# Reading an Antibody Interface, One Mutation at a Time

The target is a bacteriophage protein, shown here as a single chain that may be one domain of it. The binder is an antibody Fv, a heavy-chain variable domain (HC) paired with a light-chain variable domain (LC). Residues are numbered sequentially along each chain shown, not by an antibody scheme.

Target sequence: MNVVPITGRRPEEHPKATHLPLCTVLTPELARCLEAVNSATRALRQARIPIEQTSVLDRRLFIREEDSLRLHRHFRKAIRGIRQTTYGMVTVHVVSLLDVDVAWTTPVKEQDQ

Starting design, HC then LC: VH: EVKLVESGGGLVKPGGSLKLSCAASGFTFSKYGMSWVRQTPEKRLEWVVSINKKGGKEYLDSVKGRFTVSRDNARNILYLQMTSLRSEDTAMYFCARARSTRGLGSGGMGVWGAGTSVTVSS VL: DVLMTQTPLSLPVSLGDQASISCRSSQTDPFDLIFTTFDWFLQKPGQSPKLLIYKTSNRFSGVPDRFSGSGSGTDFTLKISRVEAEDLGVYYCFQGGIDTSTFGGGTKLEIK

Co-folded model of the target and the binder:
């Protein structure tokens, strides 16, 4: 029933493990992250949206700008948490889907004609 | 010299059909989204249809099922096949090109033709 | 169903005046708004519409800097800092979307 723990131990020892390295703490939380990422990954793949980069610990999937239209068409009603931030010449768009962020970038400057 | 030249307009009775053409030159036609926009006798502008560079199409609801957009990238021609024409379809029909190749929708219609007139009258 | 409400319908001005034209979009879905662009067009008498402003505030090639666009969300404004005779005509706002696109009703800029 459990996601394979990083340490291979049951959570019963979790309180005594608070002084362990961060990457081995919160095994149930890591399992929830993996489940969310895997679920969102399957949904995006079924919609033929390639994933350019995955950050499991940040629960974030990066897609290409050109695939953001398919994201809208397939997941319009499921999208939450819409955020946009401009860093110099790039705007980062982030939305929440199935407890995971999906992100892409657009350039601030575009060529006319 | 980027140019768009519409043709095929005319007088037609209600229920009739017309096929509009837009000949494009001066740019790489296949890399741009294209649109048809009409202007009614009251001078209202209405977006009619867009077709993206991959062939995806979106139509104004009132023309859906009656109008079909297509593009011939080999000949640089945009088409609008109109059927079941109604009096409210009377307008000047403009062909328009996106301002850039990066457009995701109908925004930024940067190049326009002079238009072709369609009159639907009994 | 998205509407673009444009005001005023007619805007009489003297040459050299500042002019301001407003548009309001009925679009409210934040995700749809990411894929929505907002443009301004000018149609001079006897001519086709010409793009002035794209993506809210970007001047199209060849458009004088006396034209400026601003706005956010659903409210958008075109300003002309000093009206010249060549600026006369009908101005249209436009919301470009990935599904349906909509023009405003137009504003006639004319000399009083």
């Amino acid at each position: 029933m459990n996601v394979v723990p990083i340490t291979g131990r049951r959570p019963e020892e979790h309180p005594k493990a608070t002084h362990l390295p961060l990457c081995t703490v919160l095994t149930p939380e890591l399992a929830r992250c993996l489940e969310a990422v895997n679920s969102a990954t399957r949904a995006l793949r079924q919609a033929r949206i390639p994933i350019e980069q995955t950050s499991v610990l940040d629960r974030r999937l990066f897609i290409r700008e050109e695939d953001s239209l398919r994201l809208h068409r397939h997941f319009r009603k499921a999208i939450r948490g819409i955020r946009q931030t401009t860093y110099g010449m790039v705007t980062v768009h982030v939305v929440s889907l199935l407890d995971v962020d999906v992100a892409w970038t657009t350039p601030v400057k575009e060529q006319d004609q | 010299e980027v140019k768009l030249v519409e043709s095929g307009g005319g007088l037609v009775k209600p229920g009739g059909s017309l096929k509009l053409s837009c000949a494009a030159s001066g740019f790489t036609f296949s890399k741009y989204g294209m649109s048809w926009v009409r202007q009614t006798p009251e001078k209202r502008l209405e977006w009619v249809v867009s077709i993206n560079k991959k062939g995806g199409k979106e139509y104004l609801d009132s023309v859906k099922g009656r109008f079909t957009v297509s593009r011939d990238n080999a000949r640089n021609i945009l088409y609008l096949q109109m059927t079941s024409l109604r009096s409210e379809d009377t307008a000047m029909y403009f062909c328009a090109r996106a301002r850039s190749t990066r457009g995701l929708g109908s925004g930024g219609m940067g190049v326009w033709g002079a238009g072709t007139s369609v009159t639907v009258s009994s | 169903d998205v509407l673009m409400t444009q005001t005023p319908l007619s805007l009489p001005v003297s040459l050299g005046d500042q002019a301001s034209i407003s548009c309001r979009s009925s679009q409210t879905d934040p995700f749809d708004l990411i894929f929505t662009t907002f443009d301004w067009f000018l149609q001079k008498p006897g001519q086709s519409p010409k793009l002035l402003i794209y993506k809210t505030s970007n001047r199209f090639s060849g458009v004088p800097d006396r034209f400026s666009g601003s706005g956010s969300g659903t409210d958008f404004t075109l300003k002309i800092s000093r009206v010249e005779a060549e600026d006369l005509g009908v101005y249209y706002c436009f919301q470009g979307g990935i599904d349906t696109s909509t023009f405003g009703g137009g504003t006639k800029l004319e000399i009083k």

Everything below, structures and verdicts on binding alike, is computed; none of it has been measured in a laboratory.

In the starting model, the binder covers a helix of the target (E65 to R76), neighboring strands that include H93, V95 and W104, and the acidic end of the chain, where E110 and D112 sit. The third heavy-chain loop, CDR-H3, supplies R99, which forms salt bridges with target E110 and D112, R102, which pairs with target E65, and L104, which rests against target L69. The first light-chain loop, CDR-L1, covers the helix and strands: F31 and F35 lie on a surface that includes target H72, while D29 and D32 pair with target R76. From CDR-L2, K55 reaches target E110, and from CDR-L3, I98 touches target L69 and H72.

Each mutant below is built on the working design, meaning the best one so far, and is compared with it.

## 1. HC L to Y at position 104, with LC D to N at position 32

For the mutant carrying both mutations, the predicted strength of binding shrinks greatly, and the working design stays as it is. HC L104, in CDR-H3, begins as a greasy contact with target L69. LC D32, in CDR-L1, hydrogen-bonds to target H72 and forms a salt bridge with target R76. The mutant has no reliably placed complex, so its new contacts cannot be read. N is neutral and cannot keep the salt bridge, which may contribute, but the two mutations are not separated here.

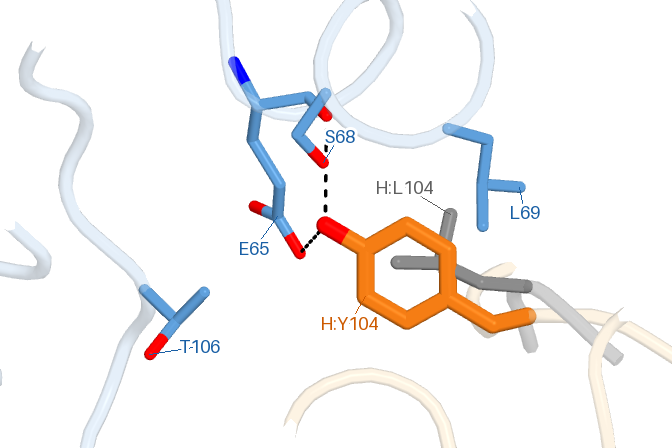
HC L to Y at position 104, old side chain gray and new one orange, with target residues E65, S68, L69 and T106 in blue. Each close-up shows one of several predicted models, with close polar atoms joined by dashes; only those that persist from model to model count as bonds in the text.

## 2. HC R to Y at position 99

Carrying Y at position 99, the binder is probably a stronger binder than the working design, by prediction, and this mutant becomes the new working design. In CDR-H3, R99 holds salt bridges with target E110 and D112. Y99 gives those up and instead forms a backbone-to-backbone hydrogen bond with target D112. Nearby, HC Y32 now rests against target D112, and HC S100 against target E110 and Q111, while the salt bridge between HC E58 and target R73 disappears. The likely lesson is that opposite charge alone does not make R the best choice here; the broader contact around the target's end may matter more.

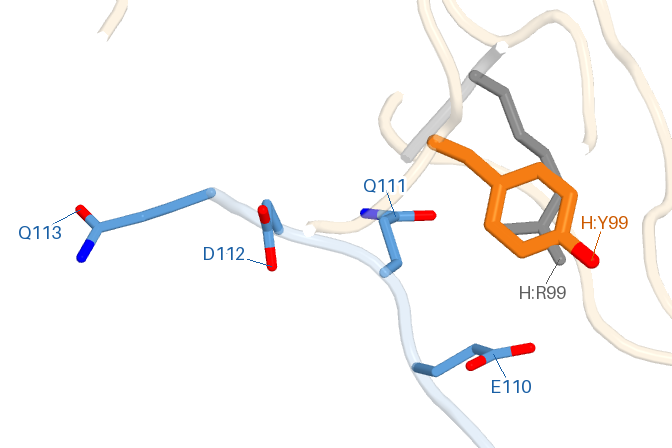
HC R to Y at position 99, with target residues E110, Q111, D112 and Q113.

## 3. HC S to R at position 100

The effect of S to R at position 100 on predicted target engagement: comparable to the working design, which is kept. S100, next to Y99 in CDR-H3, hydrogen-bonds to the backbone of target E110 and touches E110 and Q111. R100 has no lasting contact with the target, even though its positive charge could suit an acidic region. The backbone hydrogen bonds from HC Y99 and T101 to target D112 also go, while HC E58 regains its salt bridge with target R73 and HC Y32 shifts from target D112 to Q113. These gains and losses may roughly offset each other.

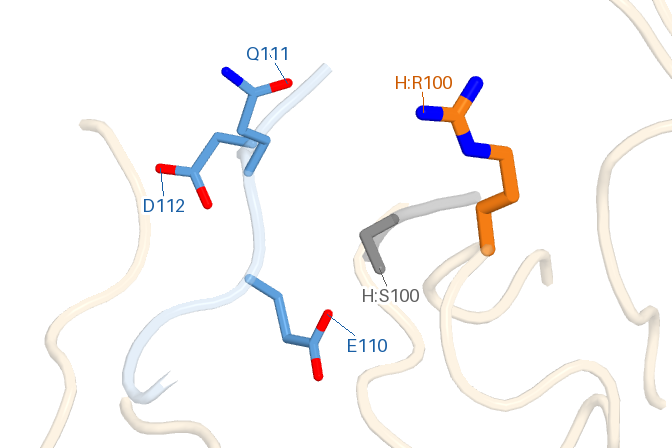
HC S to R at position 100, with target residues E110, Q111 and D112.

## 4. HC L to P at position 104, with LC F to Q at position 35

With P at HC 104 and Q at LC 35 in place, the binder plausibly binds the target much worse, as modelled, and the working design stands. L104 rests against target E65 and L69. F35, in CDR-L1, lies against target S68, L69, H72 and W104. Again, no dependable complex emerges for the mutant, so there are no new contacts to compare. Replacing aromatic F with polar Q probably suits this partly greasy surface poorly, yet P arrives at the same time and the loss cannot be assigned to either.

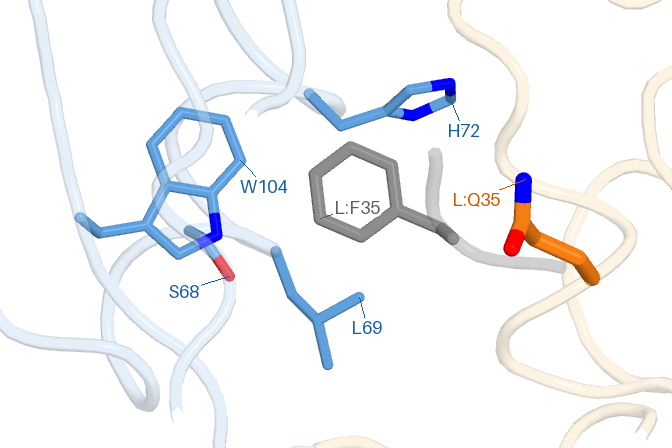
LC F to Q at position 35, the mutant laid onto the earlier design's pose, with target residues S68, L69, H72 and W104.

## 5. HC L to I at position 104, with LC F to K at position 60

The predicted outcome of L to I at HC 104 together with F to K at LC 60 is a gain in binding to the target, and both mutations are carried forward. I104 keeps the contacts L104 has with target E65 and L69 and adds E66. In CDR-L2, F60 rests against target Q111; K60 instead touches Q113, the last target residue shown, and its side chain hydrogen-bonds to the backbone there. HC Y99 moves its backbone hydrogen bond from target D112 to Q113 and lies against Q113 too. K60's polar contact may help hold the target's end, but the pair is tested only as a pair.

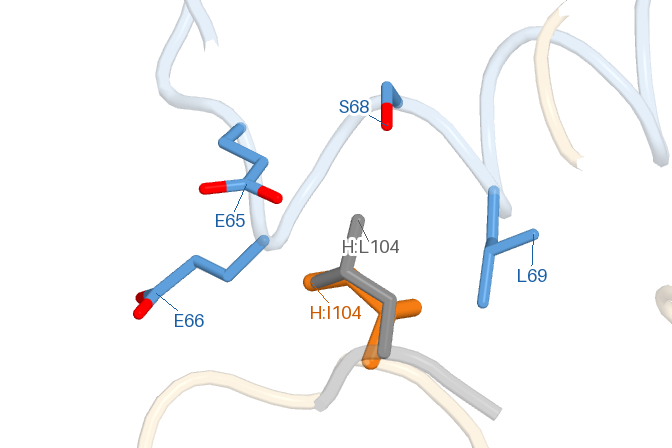
HC L to I at position 104, with target residues E65, E66, S68 and L69.

## 6. HC G to E at position 56, with LC I to M at position 34

For the mutant with E at HC 56 and M at LC 34, the predicted strength of binding shrinks, and the working design stays. G56, in CDR-H2, has no lasting target contact, while E56 forms a salt bridge with target R70. In CDR-L1, I34 touches target I82, Q84 and H93; M34 keeps the first two, drops H93, and adds V95 and W104. LC D99 also gains a salt bridge with target R76. Against this, HC Y32 loses its contacts with target D112 and HC Y99 no longer lies against Q113. New salt bridges apparently do not compensate, though the share of each mutation is unknown.

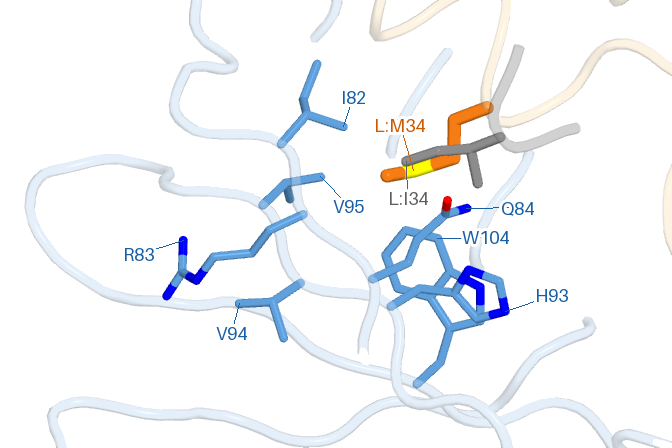
LC I to M at position 34, from the mutant that also has E at HC 56, with target residues I82, R83, Q84, H93, V94, V95 and W104.

## 7. HC T to E at position 101, with LC I to M at position 34

Carrying E at HC 101 and M at LC 34, the binder is probably a weaker binder than the working design, by prediction, so nothing is carried forward. T101, in CDR-H3, uses its backbone to hydrogen-bond with target D112; in E101 that bond goes to Q113. M34 again trades target H93 for V95 and W104. In CDR-L2 and beside it, LC N58 loses its hydrogen bond to the backbone of target V108, and LC Y54 its contact with K109. Those losses may matter, but this mutant alone cannot say which mutation causes them.

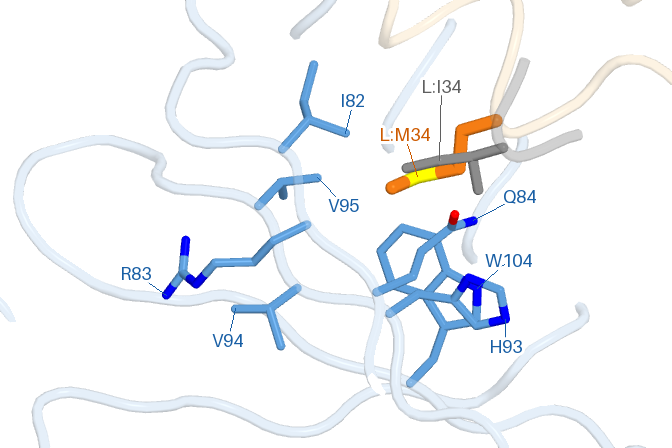
LC I to M at position 34, from the mutant that also has E at HC 101, with target residues I82, R83, Q84, H93, V94, V95 and W104.

## 8. HC T to E at position 101

The effect of T to E at position 101 on predicted target engagement: comparable to the working design, which remains. This mutation now stands alone. The backbone hydrogen bond to target D112 survives, and HC S100 gains contact with D112. The E side chain does bring negative charge close to negatively charged D112, normally unfavorable, but the prediction shows no clear cost. E101 by itself therefore does not account for the weaker result of its pairing with M34.

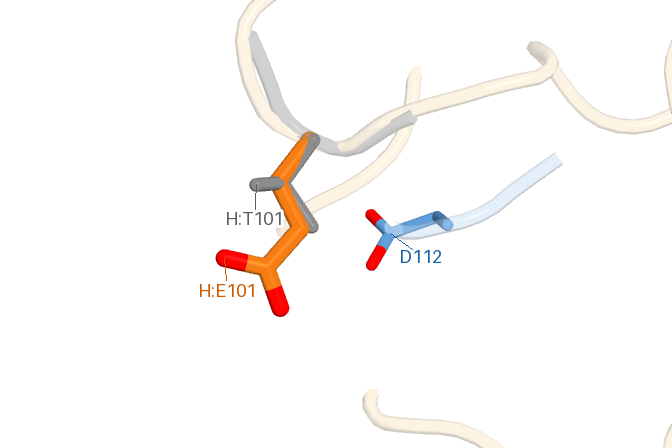
HC T to E at position 101, with target residue D112.

## 9. LC F to L at position 35

With L at position 35 in place, the binder plausibly binds the target worse, as modelled, and F35 is retained. F35 spans target S68, L69, H72 and W104. L35 touches only H72 and W104, losing the two helix residues S68 and L69. L is greasy but smaller and not aromatic, so it probably covers less of this surface. With no other mutation present, the loss belongs to this position.

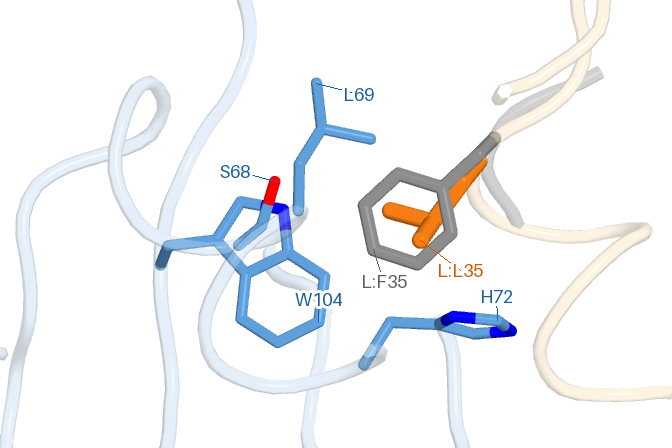
LC F to L at position 35, with target residues S68, L69, H72 and W104.

## 10. LC I to M at position 34, with LC I to V at position 98

The predicted outcome of I to M at LC 34 together with I to V at LC 98 is a loss of binding to the target, and the working design is unchanged. M34 makes the same exchange as before, giving up target H93 for V95 and W104. V98, in CDR-L3, still touches target L69 and H72, just as I98 does. LC D99 gains a salt bridge with target R76, but HC Y32 loses its contacts with D112 and HC Y99 its packing against Q113. The weakened hold on the target's end is a possible reason; the direct contacts of the two mutated residues do not explain the result.

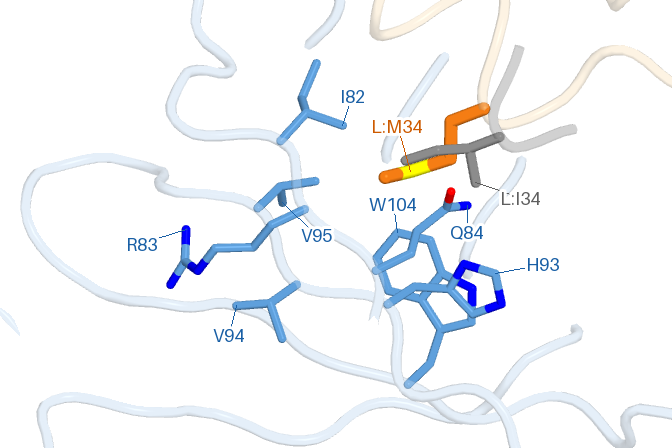
LC I to M at position 34, from the mutant that also has V at LC 98, with target residues I82, R83, Q84, H93, V94, V95 and W104.

## 11. HC Y to A at position 99, with LC I to M at position 34

For the mutant with A at HC 99 and M at LC 34, the predicted strength of binding shrinks greatly, and neither mutation is kept. Y99 lies against target E110 and Q113 and shares a backbone-to-backbone hydrogen bond with Q113. A99 only grazes Q113. LC Y54 loses its contacts with target K109 and E110, and HC I104 its contact with E66. M34 behaves as before. Losing the large aromatic side chain at 99 is a plausible cause, but M34 is present as well.

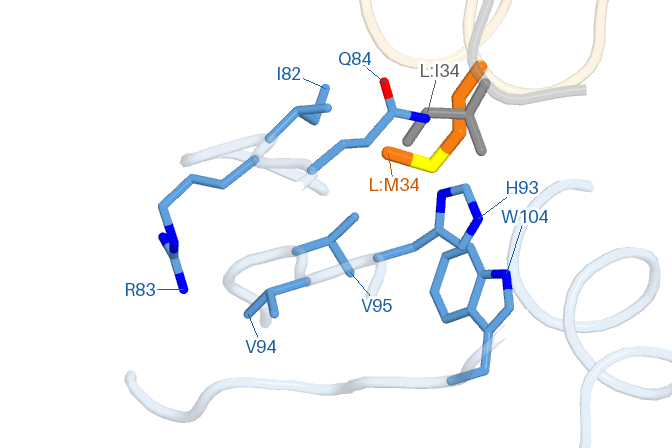
LC I to M at position 34, from the mutant that also has A at HC 99, with target residues I82, R83, Q84, H93, V94, V95 and W104.

## 12. HC G to I at position 33, with LC I to M at position 34

Carrying I at HC 33 and M at LC 34, the binder is probably no different a binder from the working design, by prediction, and the working design is kept. G33, in CDR-H1, has no lasting target contact, and neither does I33. This time M34 holds on to target I82, Q84 and H93 while adding V95 and W104. The only listed loss is HC I104's contact with target E66. Keeping H93 may help M34 here, but the effect of M34 evidently depends on its company.

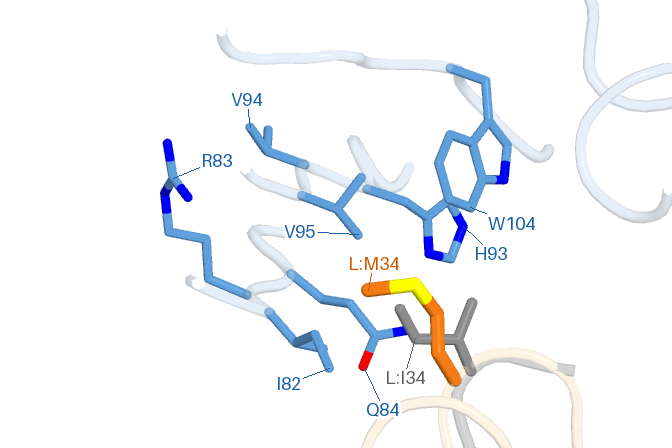
LC I to M at position 34, from the mutant that also has I at HC 33, with target residues I82, R83, Q84, H93, V94, V95 and W104.

## 13. HC Y to A at position 99

The effect of Y to A at position 99 on predicted target engagement: greatly reduced relative to the working design, which keeps Y99. Here the mutation is alone. A99 merely brushes target D112 and Q113, in place of Y99's contacts with E110 and Q113 and its backbone hydrogen bond. HC Y32 also lets go of target D112, and HC I104 of E66. A small side chain probably cannot replace the broad surface of Y, and this mutation is enough by itself for a large predicted loss.

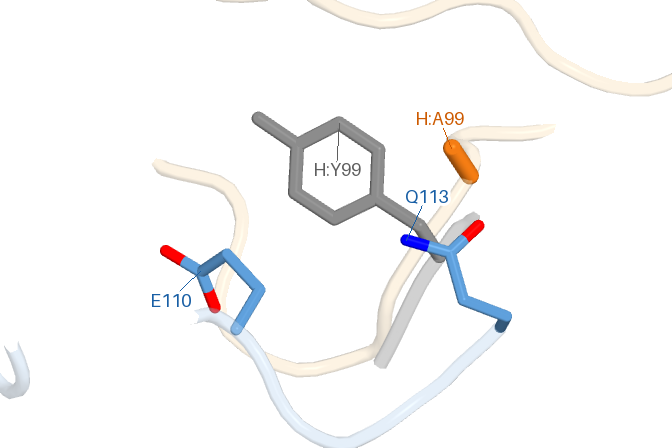
HC Y to A at position 99, with target residues E110 and Q113.

## 14. LC I to V at position 98

With V at position 98 in place, the binder plausibly binds the target worse, as modelled, so I98 stays. I98 touches target L69 and H72; V98 touches only H72. V is slightly smaller, which may leave the greasy L69 less well covered. That is not the whole story, since V98 keeps both contacts alongside M34 and that mutant also scores as weaker.

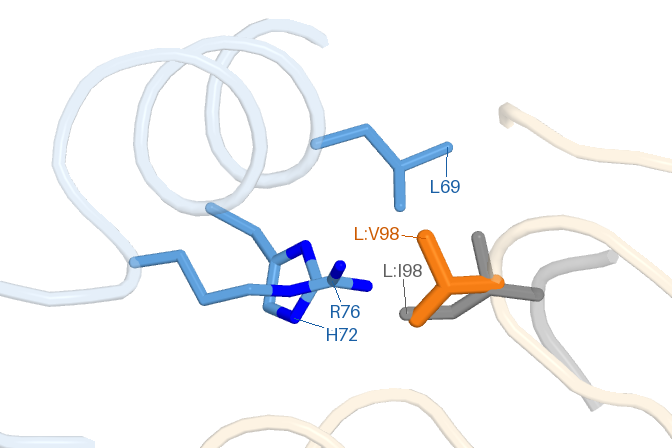
LC I to V at position 98, with target residues L69, H72 and R76.

## 15. HC G to L at position 110

The predicted outcome of G to L at position 110 is a loss of binding to the target, and the working design stands. Both G110 and L110, late in CDR-H3, only skim target Q113. The changes lie next door: HC Y99 loses its backbone hydrogen bond and its packing with Q113, and LC K60 loses its hydrogen bond to the Q113 backbone. The added bulk of L may disturb these neighbors without earning a contact of its own.

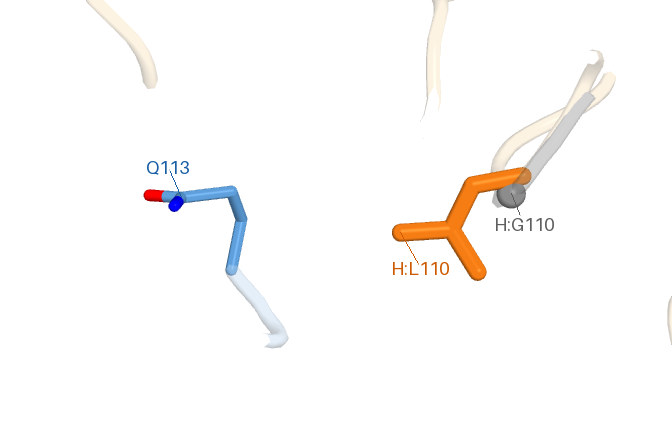
HC G to L at position 110, with target residue Q113.

## 16. HC Y to R at position 99, with HC I to L at position 104

For the mutant with R at 99 and L at 104, the predicted strength of binding shrinks greatly, and the working design is unchanged. R99 recovers salt bridges with target E110 and D112 and keeps the backbone hydrogen bond with Q113. L104 keeps target E65 and L69 but loses E66. HC Y32 loses its contacts with D112, and HC S100 its packing against E110. Charge pairing at 99 apparently does not make up for the other changes, though the two mutations are not separated.

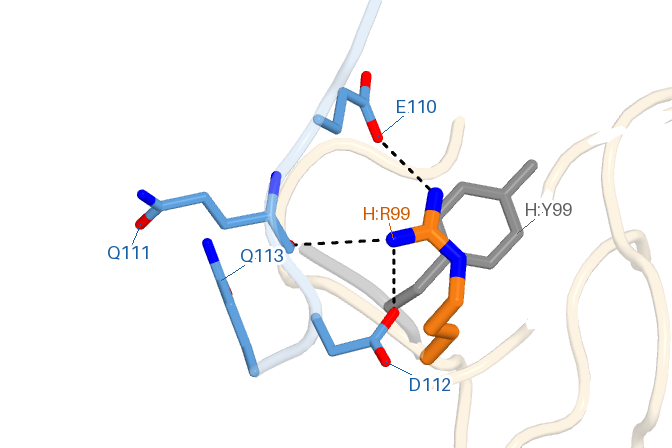
HC Y to R at position 99, with target residues E110, Q111, D112 and Q113.

## 17. HC I to N at position 104

Carrying N at position 104, the binder is probably no different a binder from the working design, by prediction, and I104 remains. N104 still touches target E66 and L69 but not E65, and LC K60 loses its hydrogen bond to the Q113 backbone. N is polar where I is greasy, yet the prediction registers no clear penalty. The retained contacts may be sufficient.

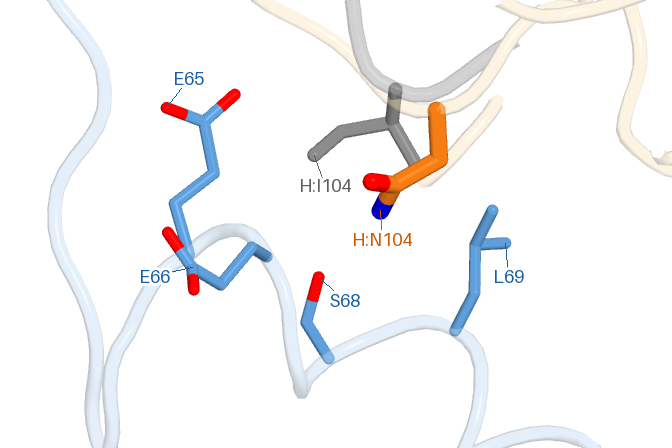
HC I to N at position 104, with target residues E65, E66, S68 and L69.

## The best design and what this target wants

The best design overall is the one from trial 5. It differs from the start by HC R to Y at 99, HC L to I at 104 and LC F to K at 60, and is predicted to bind far better than the start, with moderate confidence in its interface.

Final design, HC then LC: VH: EVKLVESGGGLVKPGGSLKLSCAASGFTFSKYGMSWVRQTPEKRLEWVVSINKKGGKEYLDSVKGRFTVSRDNARNILYLQMTSLRSEDTAMYFCARAYSTRGIGSGGMGVWGAGTSVTVSS VL: DVLMTQTPLSLPVSLGDQASISCRSSQTDPFDLIFTTFDWFLQKPGQSPKLLIYKTSNRKSGVPDRFSGSGSGTDFTLKISRVEAEDLGVYYCFQGGIDTSTFGGGTKLEIK

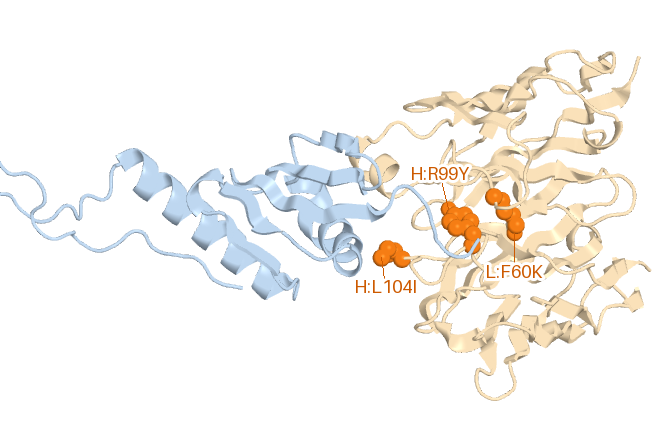
The whole final complex, target pale blue and binder pale orange, with the side chains that differ from the start as orange spheres.

The predictions favor a binder that grips two regions together: the helix with its neighboring strands, and the acidic end of the target chain. At the end, HC 99 is the clearest position. It wants a large aromatic Y; A is predicted to be far worse, and R, despite its salt bridges, is weaker in the starting design and again when paired with L104. HC 100 and 101 tolerate R and E respectively, while HC 110 favors a small G. K at LC 60 appears suitable, but its benefit is never separated from that of I104.

Over the helix and strands, LC 35 favors aromatic F: L is weaker alone, and Q belongs to a badly failing pair. LC 98 favors I over the slightly smaller V. HC 104 accepts I or N; Y and P appear only in failing pairs, so they are doubtful rather than excluded. At LC 34, I is the safer choice, since M brings no predicted gain in any pairing, though it is never tested alone. LC D29 and D32 offer negative charge to target R76, but only D32 is ever mutated, and not by itself.

What to avoid, then, is trimming the aromatic contacts at HC 99 and LC 35, adding bulk at HC 110, or assuming that a new salt bridge will repay the loss of well-placed neighbors.